# A helical minibinder against the glucose-specific EIIA component

A phenylalanine on a beta strand marks the site studied here, flanked by aliphatic side chains and histidines, with charged residues around the rim. It belongs to the target, the PTS system glucose-specific EIIA component of Buchnera aphidicola.

Target sequence: MGVLSDFFNRKKSNFSKKIEIFAPVSGEIINIEDVPDIVFSKKIVGDGVAIKPSGNKIISPINGTIGKILDSKHAFSMLSEDGVELFVHFGIDTIKLKGEGFEKIAQDDQEVKIGDTIIIFDLNVLEKKARSILTPVVISNMEKFKRIEKSSGSIIAGETIIMSLYN

Starting minibinder, 80 residues: MDEREEFRESLLFEFADDEDAEEFESIFDTVETFFELFSGHKRRFRAFRRRFRAAAREASAKKYNVYQVLFRALKLFYRV

Here is the predicted structure of the unmutated complex.
């Protein structure tokens, strides 16, 4: 009885803790290397994925706290309960929109759960005026983690795991 | 116009190629976004500097000027 329980617990503890990051918007995973901005494509600000969005709502990909949503609303930071720092940037060159096409729903320092709405955006505005609609989702504190696993293909906001981090 | 914006605009005249000037402007905007979100995170700035320098060393001769100009701007305003 105790020997089997101990074996199960040892086997369970031998697996690395897995931190899952969910899709903040529905669409398609794009390799970060294919983003038309070298700050992202060369992973200068961290490792991650990009999303070609098909939805118009950015939801929280984690349980945690919003750091800051920029006044221009084109990017935000957050910190998960597991210590993951995320940098989410909506499209490329979208600071030039000066907030056009974005609606801020959540607030700085707000505690959020997976699925809570953060930003609503107008994909048509991005398609017309942005350099790209590709939306990087990067881990700015990647040095804290040993390994990242990335998903590919079609994703559904709040349902699909897009990245897994291992301590 | 603040000092940073004046400096940024003055650097755009260093580029003879409109494509390089557009690339600099796009990169500078993205870096400003990052530093605004993560100000005070020294580990982020050190990792950024290391990876930025690596990217600059791998750049073609044509693109090297964009990285040199950006590096000067970053040293002046962001201490990277």
């Amino acid at each position: 009885m105790g020997v089997l329980s101990d074996f199960f617990n040892r086997k369970k503890s031998n697996f690395s803790k897995k931190i899952e990051i969910f899709a903040p918007v529905s669409g398609e995973i794009i390799n970060i290397e294919d983003v038309p901005d070298i700050v992202f494509s060369k992973k200068i600000v961290g490792d991650g994925v990009a999303i070609k969005p098909s939805g118009n709502k950015i939801i929280s990909p984690i349980n945690g706290t919003i750091g800051k949503i920029l006044d221009s609303k084109h990017a935000f930071s957050m910190l998960s309960e597991d210590g993951v720092e995320l940098f989410v940037h909506f499209g490329i060159d979208t600071i030039k929109l000066k907030g056009e096409g974005f609606e801020k729903i959540a607030q700085d320092d707000q505690e959020v759960k997976i699925g809570d709405t953060i930003i609503i955006f107008d994909l048509n505005v991005l398609e017309k005026k942005a350099r790209s609609i590709l939306t990087p989702v990067v881990i700015s504190n990647m040095e804290k983690f040993k390994r990242i696993e990335k998903s590919s293909g079609s994703i559904i906001a709040g349902e699909t795991i897009i990245m897994s981090l291992y301590n | 116009m603040d000092e940073r914006e004046e400096f940024r605009e003055s650097l755009l005249f260093e580029f003879a190629d409109d494509e390089d000037a557009e690339e600099f402007e796009s990169i500078f905007d993205t870096v400003e976004t990052f530093f605004e979100l993560f100000s005070g995170h020294k580990r982020r700035f050190r990792a950024f500097r290391r990876r930025f320098r690596a990217a600059a060393r791998e750049a073609s001769a044509k693109k090297y000027n964009v990285y040199q100009v950006l590096f000067r701007a970053l040293k002046l305003f962001y201490r990277v």

All structures and effects on binding here are computed, reflecting a prediction model's judgment of the interface rather than measurements.

The binder lays helix 2 across the site, with Thr33, Phe34, Leu37 and the adjoining loop's Phe38 gathered around that phenylalanine, target Phe87. Helix 3 runs from target Glu85 to Ile44, and helix 4 reaches target Ile38. Each trial is compared with the parent sequence, meaning the best design so far. Replacements are always in the binder.

## Helices 2 and 3 and their connecting loop

Trial 1 changes Ile27 to Val and Asp29 to Glu in helix 2, and predicted binding is essentially unchanged. The smaller valine still meets target Ile38 and Val39 and adds Asp37. Glutamate reaches target Lys96 but, like aspartate, leaves a negative charge near target Asp93. Both replacements preserve the local chemistry, which may explain the tie. Neither is kept.

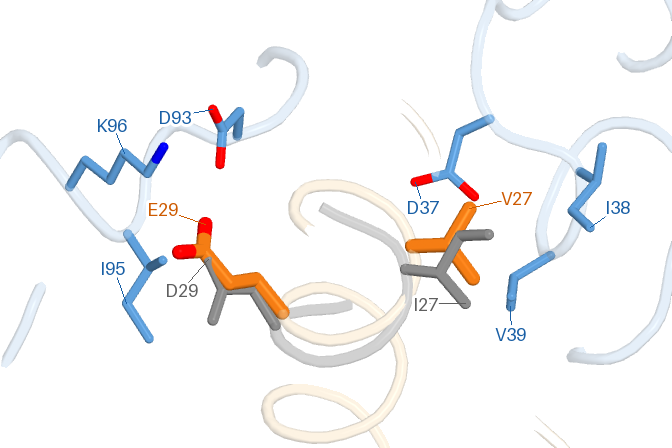
Ile27 to Val and Asp29 to Glu near target Ile38, Val39 and Asp93, with old side chains gray, new ones orange and target residues blue. Dashes in these pictures mark polar contacts in a single prediction; the description keeps to bonds found in a majority of the models.

In trial 2, Lys42 to Pro, Arg44 to Leu and Arg51 to Asn send computed binding far down. The model can no longer place the binder reliably. Binder Lys42 has no stable target contact, but proline there could distort helix 3, and leucine cannot form Arg44's salt bridges to target Glu85 and Glu143.

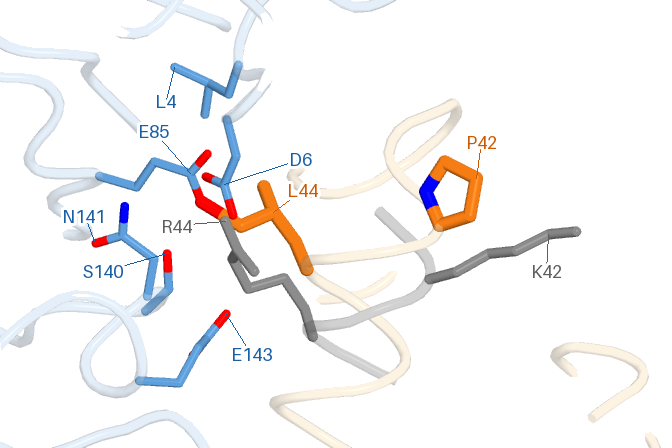
Arg44 to Leu and Lys42 to Pro, with target Glu85, Ser140 and Glu143.

Trial 3 combines Glu25 to Val, Val31 to His and Phe38 to Val, and ranks far lower. Its bound position is too uncertain to read. In the parent sequence, Phe38 rests against target Ser77, Phe87 and Ser140, a surface that valine may be too short to cover. Histidine may also fit poorly beside the nonpolar target Val39.

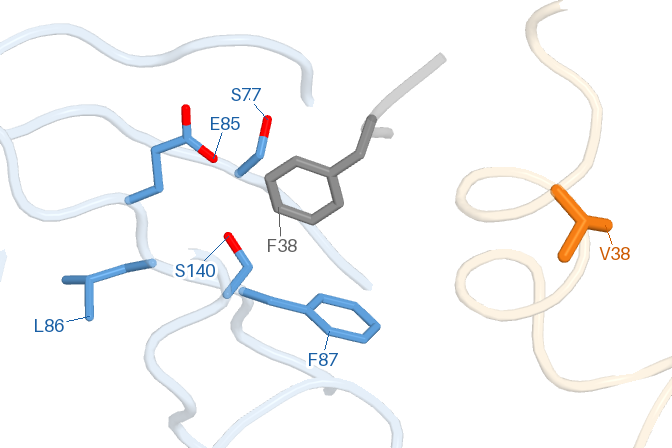
Phe38 to Val, laid onto the parent sequence's pose, with target Ser77, Phe87 and Ser140.

With Phe38 to His and Arg51 to Ile in trial 4, predicted binding is greatly reduced. Histidine hydrogen bonds to target Ser140 but gives up the packing against Phe87. Isoleucine loses Arg51's hold on target Ile44, including a backbone hydrogen bond that a hydrocarbon side chain cannot make. New polar contacts elsewhere apparently do not compensate.

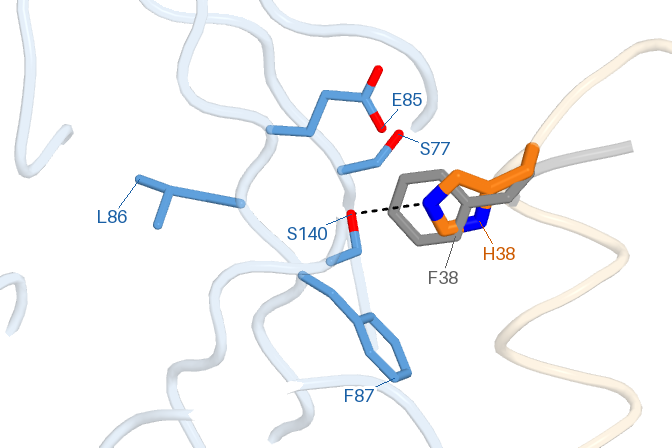
Phe38 to His beside target Ser77, Phe87 and Ser140.

Trial 5 takes Thr33 to Val, Phe38 to Leu and Arg51 to Leu, and computed binding drops steeply. Valine resembles threonine in shape but lacks the hydroxyl for a hydrogen bond to target His74, and it retains only target Leu70. Leu38 keeps only target Phe87, while Leu51 just grazes target Ile44. Hydrophobicity alone seems a poor substitute for the original fit.

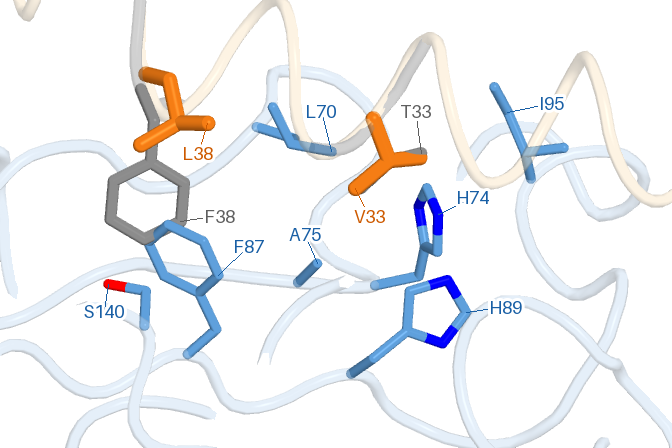
Thr33 to Val and Phe38 to Leu, with target Leu70, His74 and Phe87.

Phe34 to Val, Leu37 to Phe and Arg44 to Thr make up trial 6, which ranks lower. Positions 34 and 37 keep their target partners, although neighboring Thr33 loses target Leu70 and His89. Thr44 offers target Glu85 a neutral hydrogen bond in place of arginine's salt bridges. Either the lost charge or the shifted packing could be responsible.

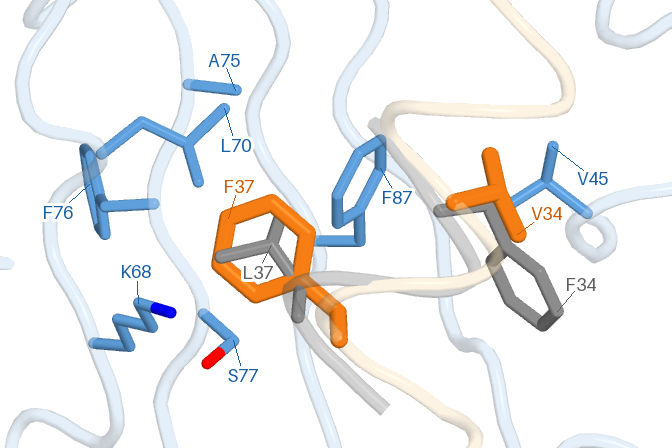
Leu37 to Phe and Phe34 to Val, with target Val45, Leu70 and Phe87.

Trial 7 changes Leu37 to Thr, His41 to Lys and Arg51 to Tyr, and predicted binding is reduced. Thr37 stays against target Leu70, Phe76 and Phe87 and gains hydrogen bonds through its backbone, but brings less nonpolar surface to this patch. Lys41, like histidine, only brushes target Glu85. Tyr51 finds no lasting partner, so the bond to the target Ile44 backbone disappears.

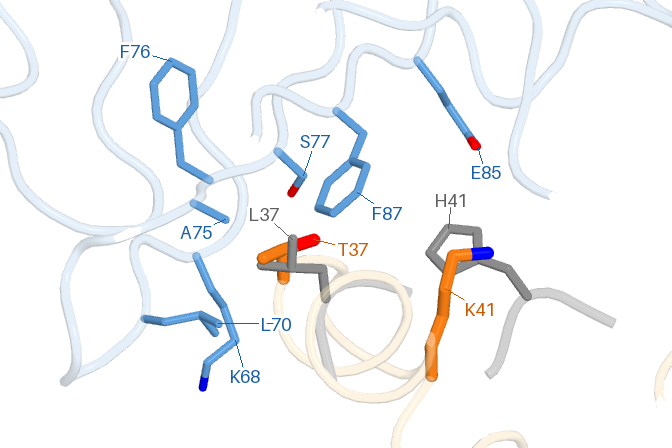
Leu37 to Thr and His41 to Lys, with target Leu70, Ser77, Glu85 and Phe87.

In trial 8, Phe48 to Tyr and Tyr67 to Phe bring computed binding down. On helix 4, Phe67 keeps the contact with target Ile38. On helix 3, Phe48's packing against target Ile44 and Val45 gives way to glancing contacts, perhaps because the added hydroxyl is hard to accommodate. The starting design is still the parent sequence.

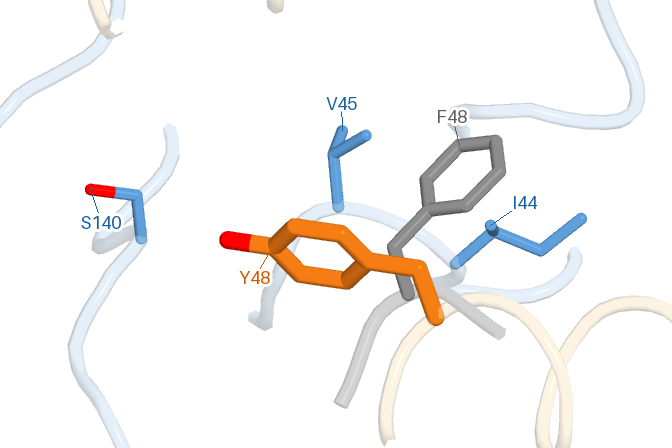
Phe48 to Tyr beside target Ile44, Val45 and Ser140.

## The rim at target Asp93 and the neighboring hydrophobic surface

Trial 9 changes Glu22 to Gln, Ser26 to Thr and Lys63 to Met, and predicted binding is improved. Thr26 on helix 2 keeps serine's hydrogen bond to target Asp93, adds one to target Arg131 and, with an extra methyl group, fits against target Asp37 and Asp93. Met63 on helix 4 gives target Ile38 a nonpolar partner where lysine made no stable contact. Position 22 stays off the interface, while binder Glu23 gains a salt bridge to target Arg131. The individual effects cannot be separated, and all three replacements enter the parent sequence.

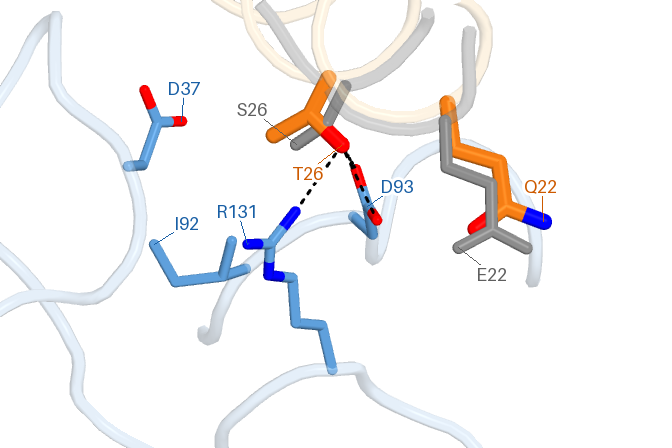
Ser26 to Thr and Glu22 to Gln, with target Asp37, Asp93 and Arg131.

Trial 10, Thr26 to Asn with Ala55 to Gln, ranks lower. Asparagine hydrogen bonds to target Lys96 and abandons Asp37, Asp93 and Arg131. The nearby salt bridges from binder Glu23 and Glu25 also vanish. Gln55 adds a contact with target Ile44, so the disrupted polar network is the likelier cause.

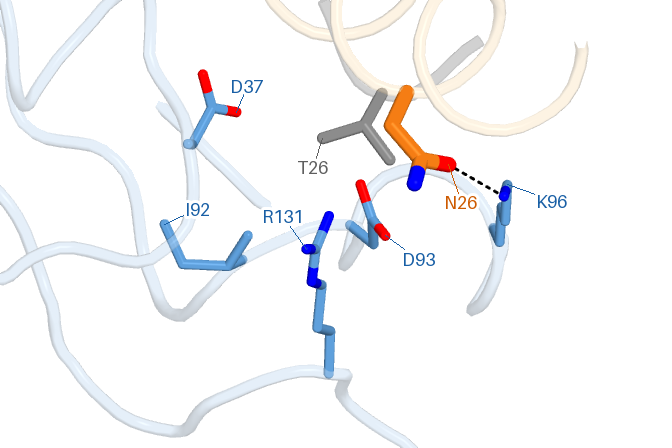
Thr26 to Asn among target Asp37, Asp93, Lys96 and Arg131.

With Glu36 to Leu, Phe48 to Tyr and Arg51 to Glu in trial 11, computed binding goes sharply down. Leu36 settles against target Leu70, and this time Tyr48 keeps its packing and bonds to the target Ser140 backbone. Glu51, however, nearly loses target Ile44. A carboxylate cannot donate a hydrogen bond to a backbone carbonyl as arginine can, which plausibly outweighs the gains.

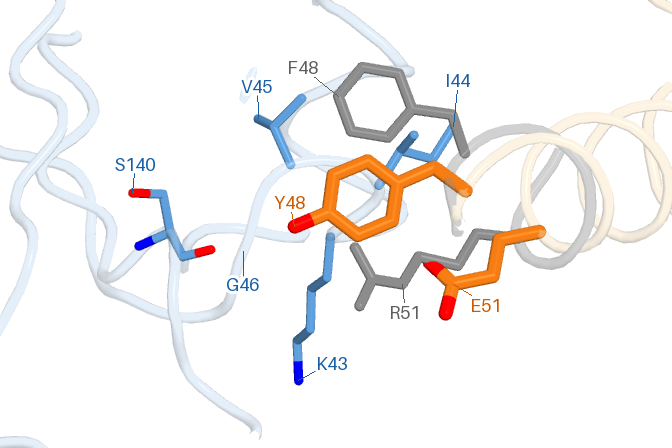
Phe48 to Tyr and Arg51 to Glu, with target Ile44, Val45 and Ser140.

Trial 12 changes Thr30 to Phe and Phe34 to Pro, and predicted binding is severely reduced. No dependable bound structure emerges. Thr30 normally hydrogen bonds to target Asp37 and nestles against Val39 and Phe40, where a ring may not fit. Proline removes the aromatic side chain from target Val45 and Phe87 and probably disturbs helix 2.

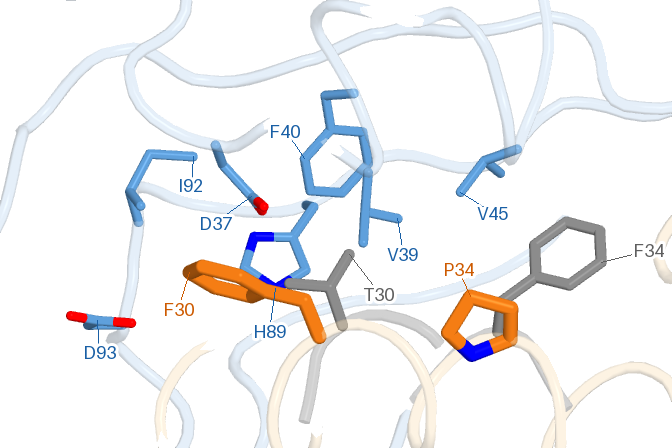
Thr30 to Phe and Phe34 to Pro, with target Asp37, Val39, Phe40 and Val45.

## Helix 3 along target Ile44, and outlying positions

In trial 13, Ala55 to Val and Ser60 to Gly move computed binding up. In the parent sequence Ala55 reaches only target Lys42, whereas valine also meets target Ile44, extending helix 3's nonpolar contact. Loop position 60 has no stable target contact before or after, though glycine could help the chain turn. The added packing is a plausible but unisolated explanation. Both replacements join the parent sequence.

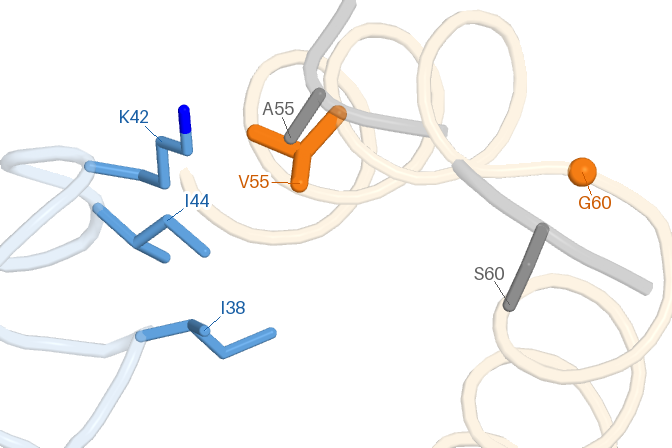
Ala55 to Val and Ser60 to Gly, with target Ile38, Lys42 and Ile44.

Glu14 to Asn and Ala47 to Asn, in trial 14, leave predicted binding about level. Neither position, on helices 1 and 3 respectively, engages the target before or after, which is consistent with the lack of effect. The parent sequence stays as it is.

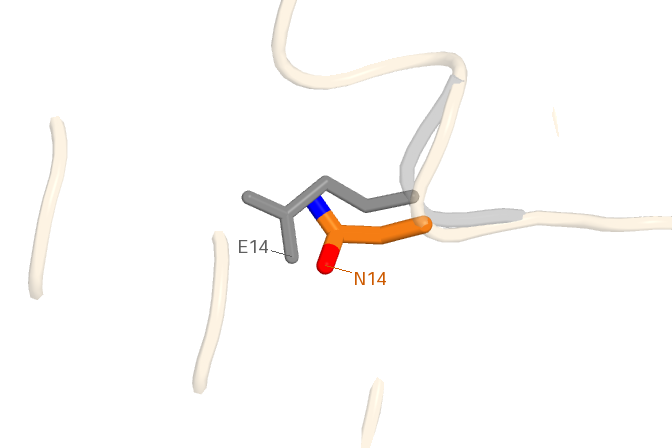
Glu14 to Asn, with no target residue near enough to draw.

Trial 15 pairs Glu23 to Ala with Arg51 to Asn and ranks lower. Alanine removes the salt bridge to target Arg131. Asparagine, whose amide can donate a hydrogen bond, preserves both the backbone bond and the packing at target Ile44. The contacts therefore point toward the lost salt bridge, although shortening Arg51 may also carry a cost.

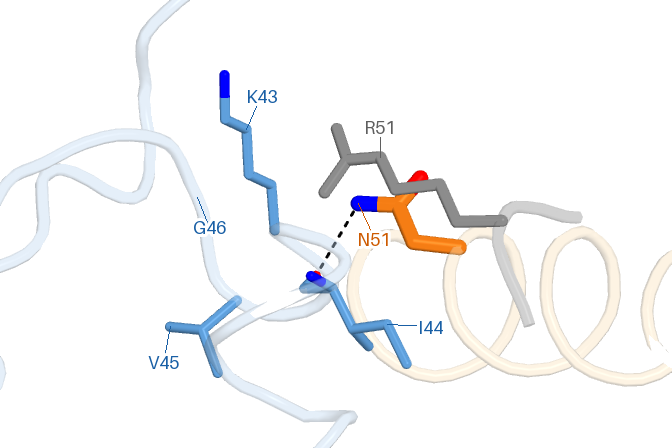
Arg51 to Asn beside target Lys43, Ile44 and Val45.

Trial 16 changes Glu3 to Arg, Phe45 to Val and Ala47 to Asn, and computed binding goes down. Direct contacts do not explain this, since only Asn47 even skims the target, at Glu143. That replacement appears tolerated in trial 14. Binder Phe34 loses target Phe87 and Ser140, so shrinking Phe45 might alter how the binder's own helices pack.

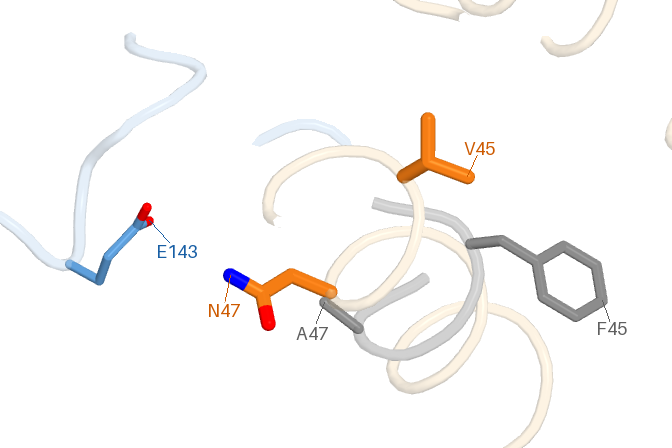
Ala47 to Asn and Phe45 to Val, with target Glu143.

## The strand surface at target Glu85 and Phe87

With Phe38 to Leu, Arg44 to His and Phe52 to Met in trial 17, predicted binding is reduced. Leu38 no longer reaches target Phe87, the shorter and mostly neutral His44 loses the salt bridge to target Glu85, and Met52 keeps target Ile44 but not Ile38. Binder Arg43 forms salt bridges to target Glu85 and Glu143, apparently without making up the difference.

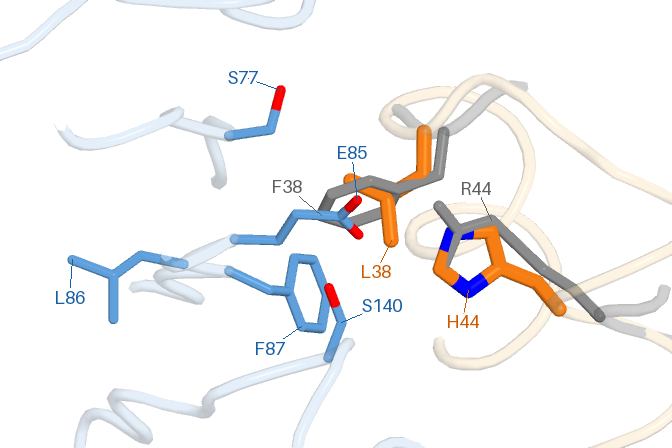
Phe38 to Leu and Arg44 to His, with target Ser77, Glu85, Phe87 and Ser140.

Trial 18, Thr33 to Tyr with Phe34 to Val, ranks far lower. Tyrosine reaches target Phe40 but loses the hydrogen bond to His74, and valine retains only target Val45. Neither now contacts target Phe87. Val34 keeps that contact in trial 6, suggesting that the bulky tyrosine disturbs how helix 2 sits. Neither replacement is kept.

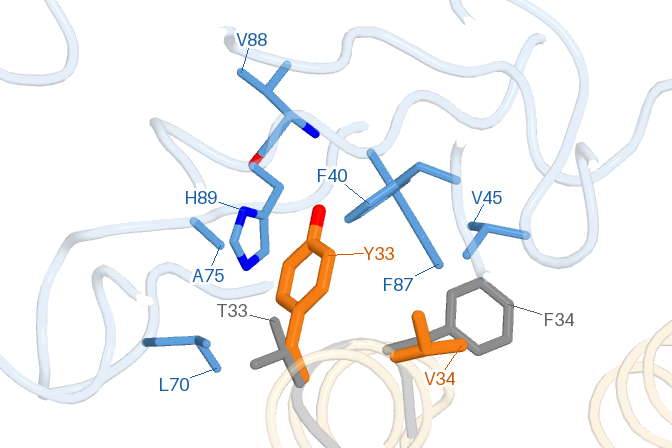
Thr33 to Tyr and Phe34 to Val, with target Phe40, Val45, Phe87 and His89.

## The whole interface

The best design carries Glu22 to Gln, Ser26 to Thr and Lys63 to Met from trial 9, plus Ala55 to Val and Ser60 to Gly from trial 13. It ranks higher than the start, and its interface is predicted with confidence.

Final sequence: MDEREEFRESLLFEFADDEDAQEFETIFDTVETFFELFSGHKRRFRAFRRRFRAVAREAGAKMYNVYQVLFRALKLFYRV

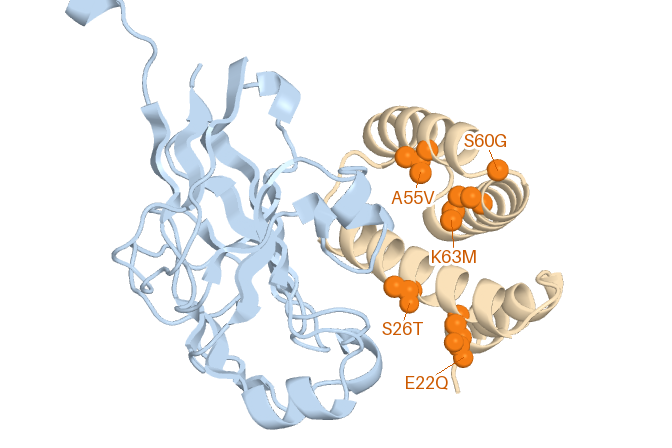
The final complex, with the target pale blue, the binder pale orange and side chains that differ from the start as orange spheres.

Because every trial combines replacements, preferences at single positions are inferences. At the center, the predictions favor aromatic Phe34 and Phe38 and aliphatic Leu37 around target Phe87. Beside them, the small hydroxyl-bearing Thr30 and Thr33 both pack and hydrogen bond, to target Asp37 and His74 respectively. Over target Ile38 and Ile44, the favored side chains are nonpolar: Phe48, Phe52, Val55 and Met63.

At the rim, the predictions favor matched polar partners: Thr26 for target Asp93 and Arg131, an acid at position 23 for target Arg131, Arg44 for target Glu85, and a hydrogen bond donor, preferably Arg51, for the target Ile44 backbone. They disfavor proline in the contacting helices, large rings in place of the central threonines, smaller or more polar substitutes for the interface phenylalanines, and the loss of either Arg44 or Arg51. Both gains in predicted binding come with the central residues left intact and modest additions to the packing at the edges.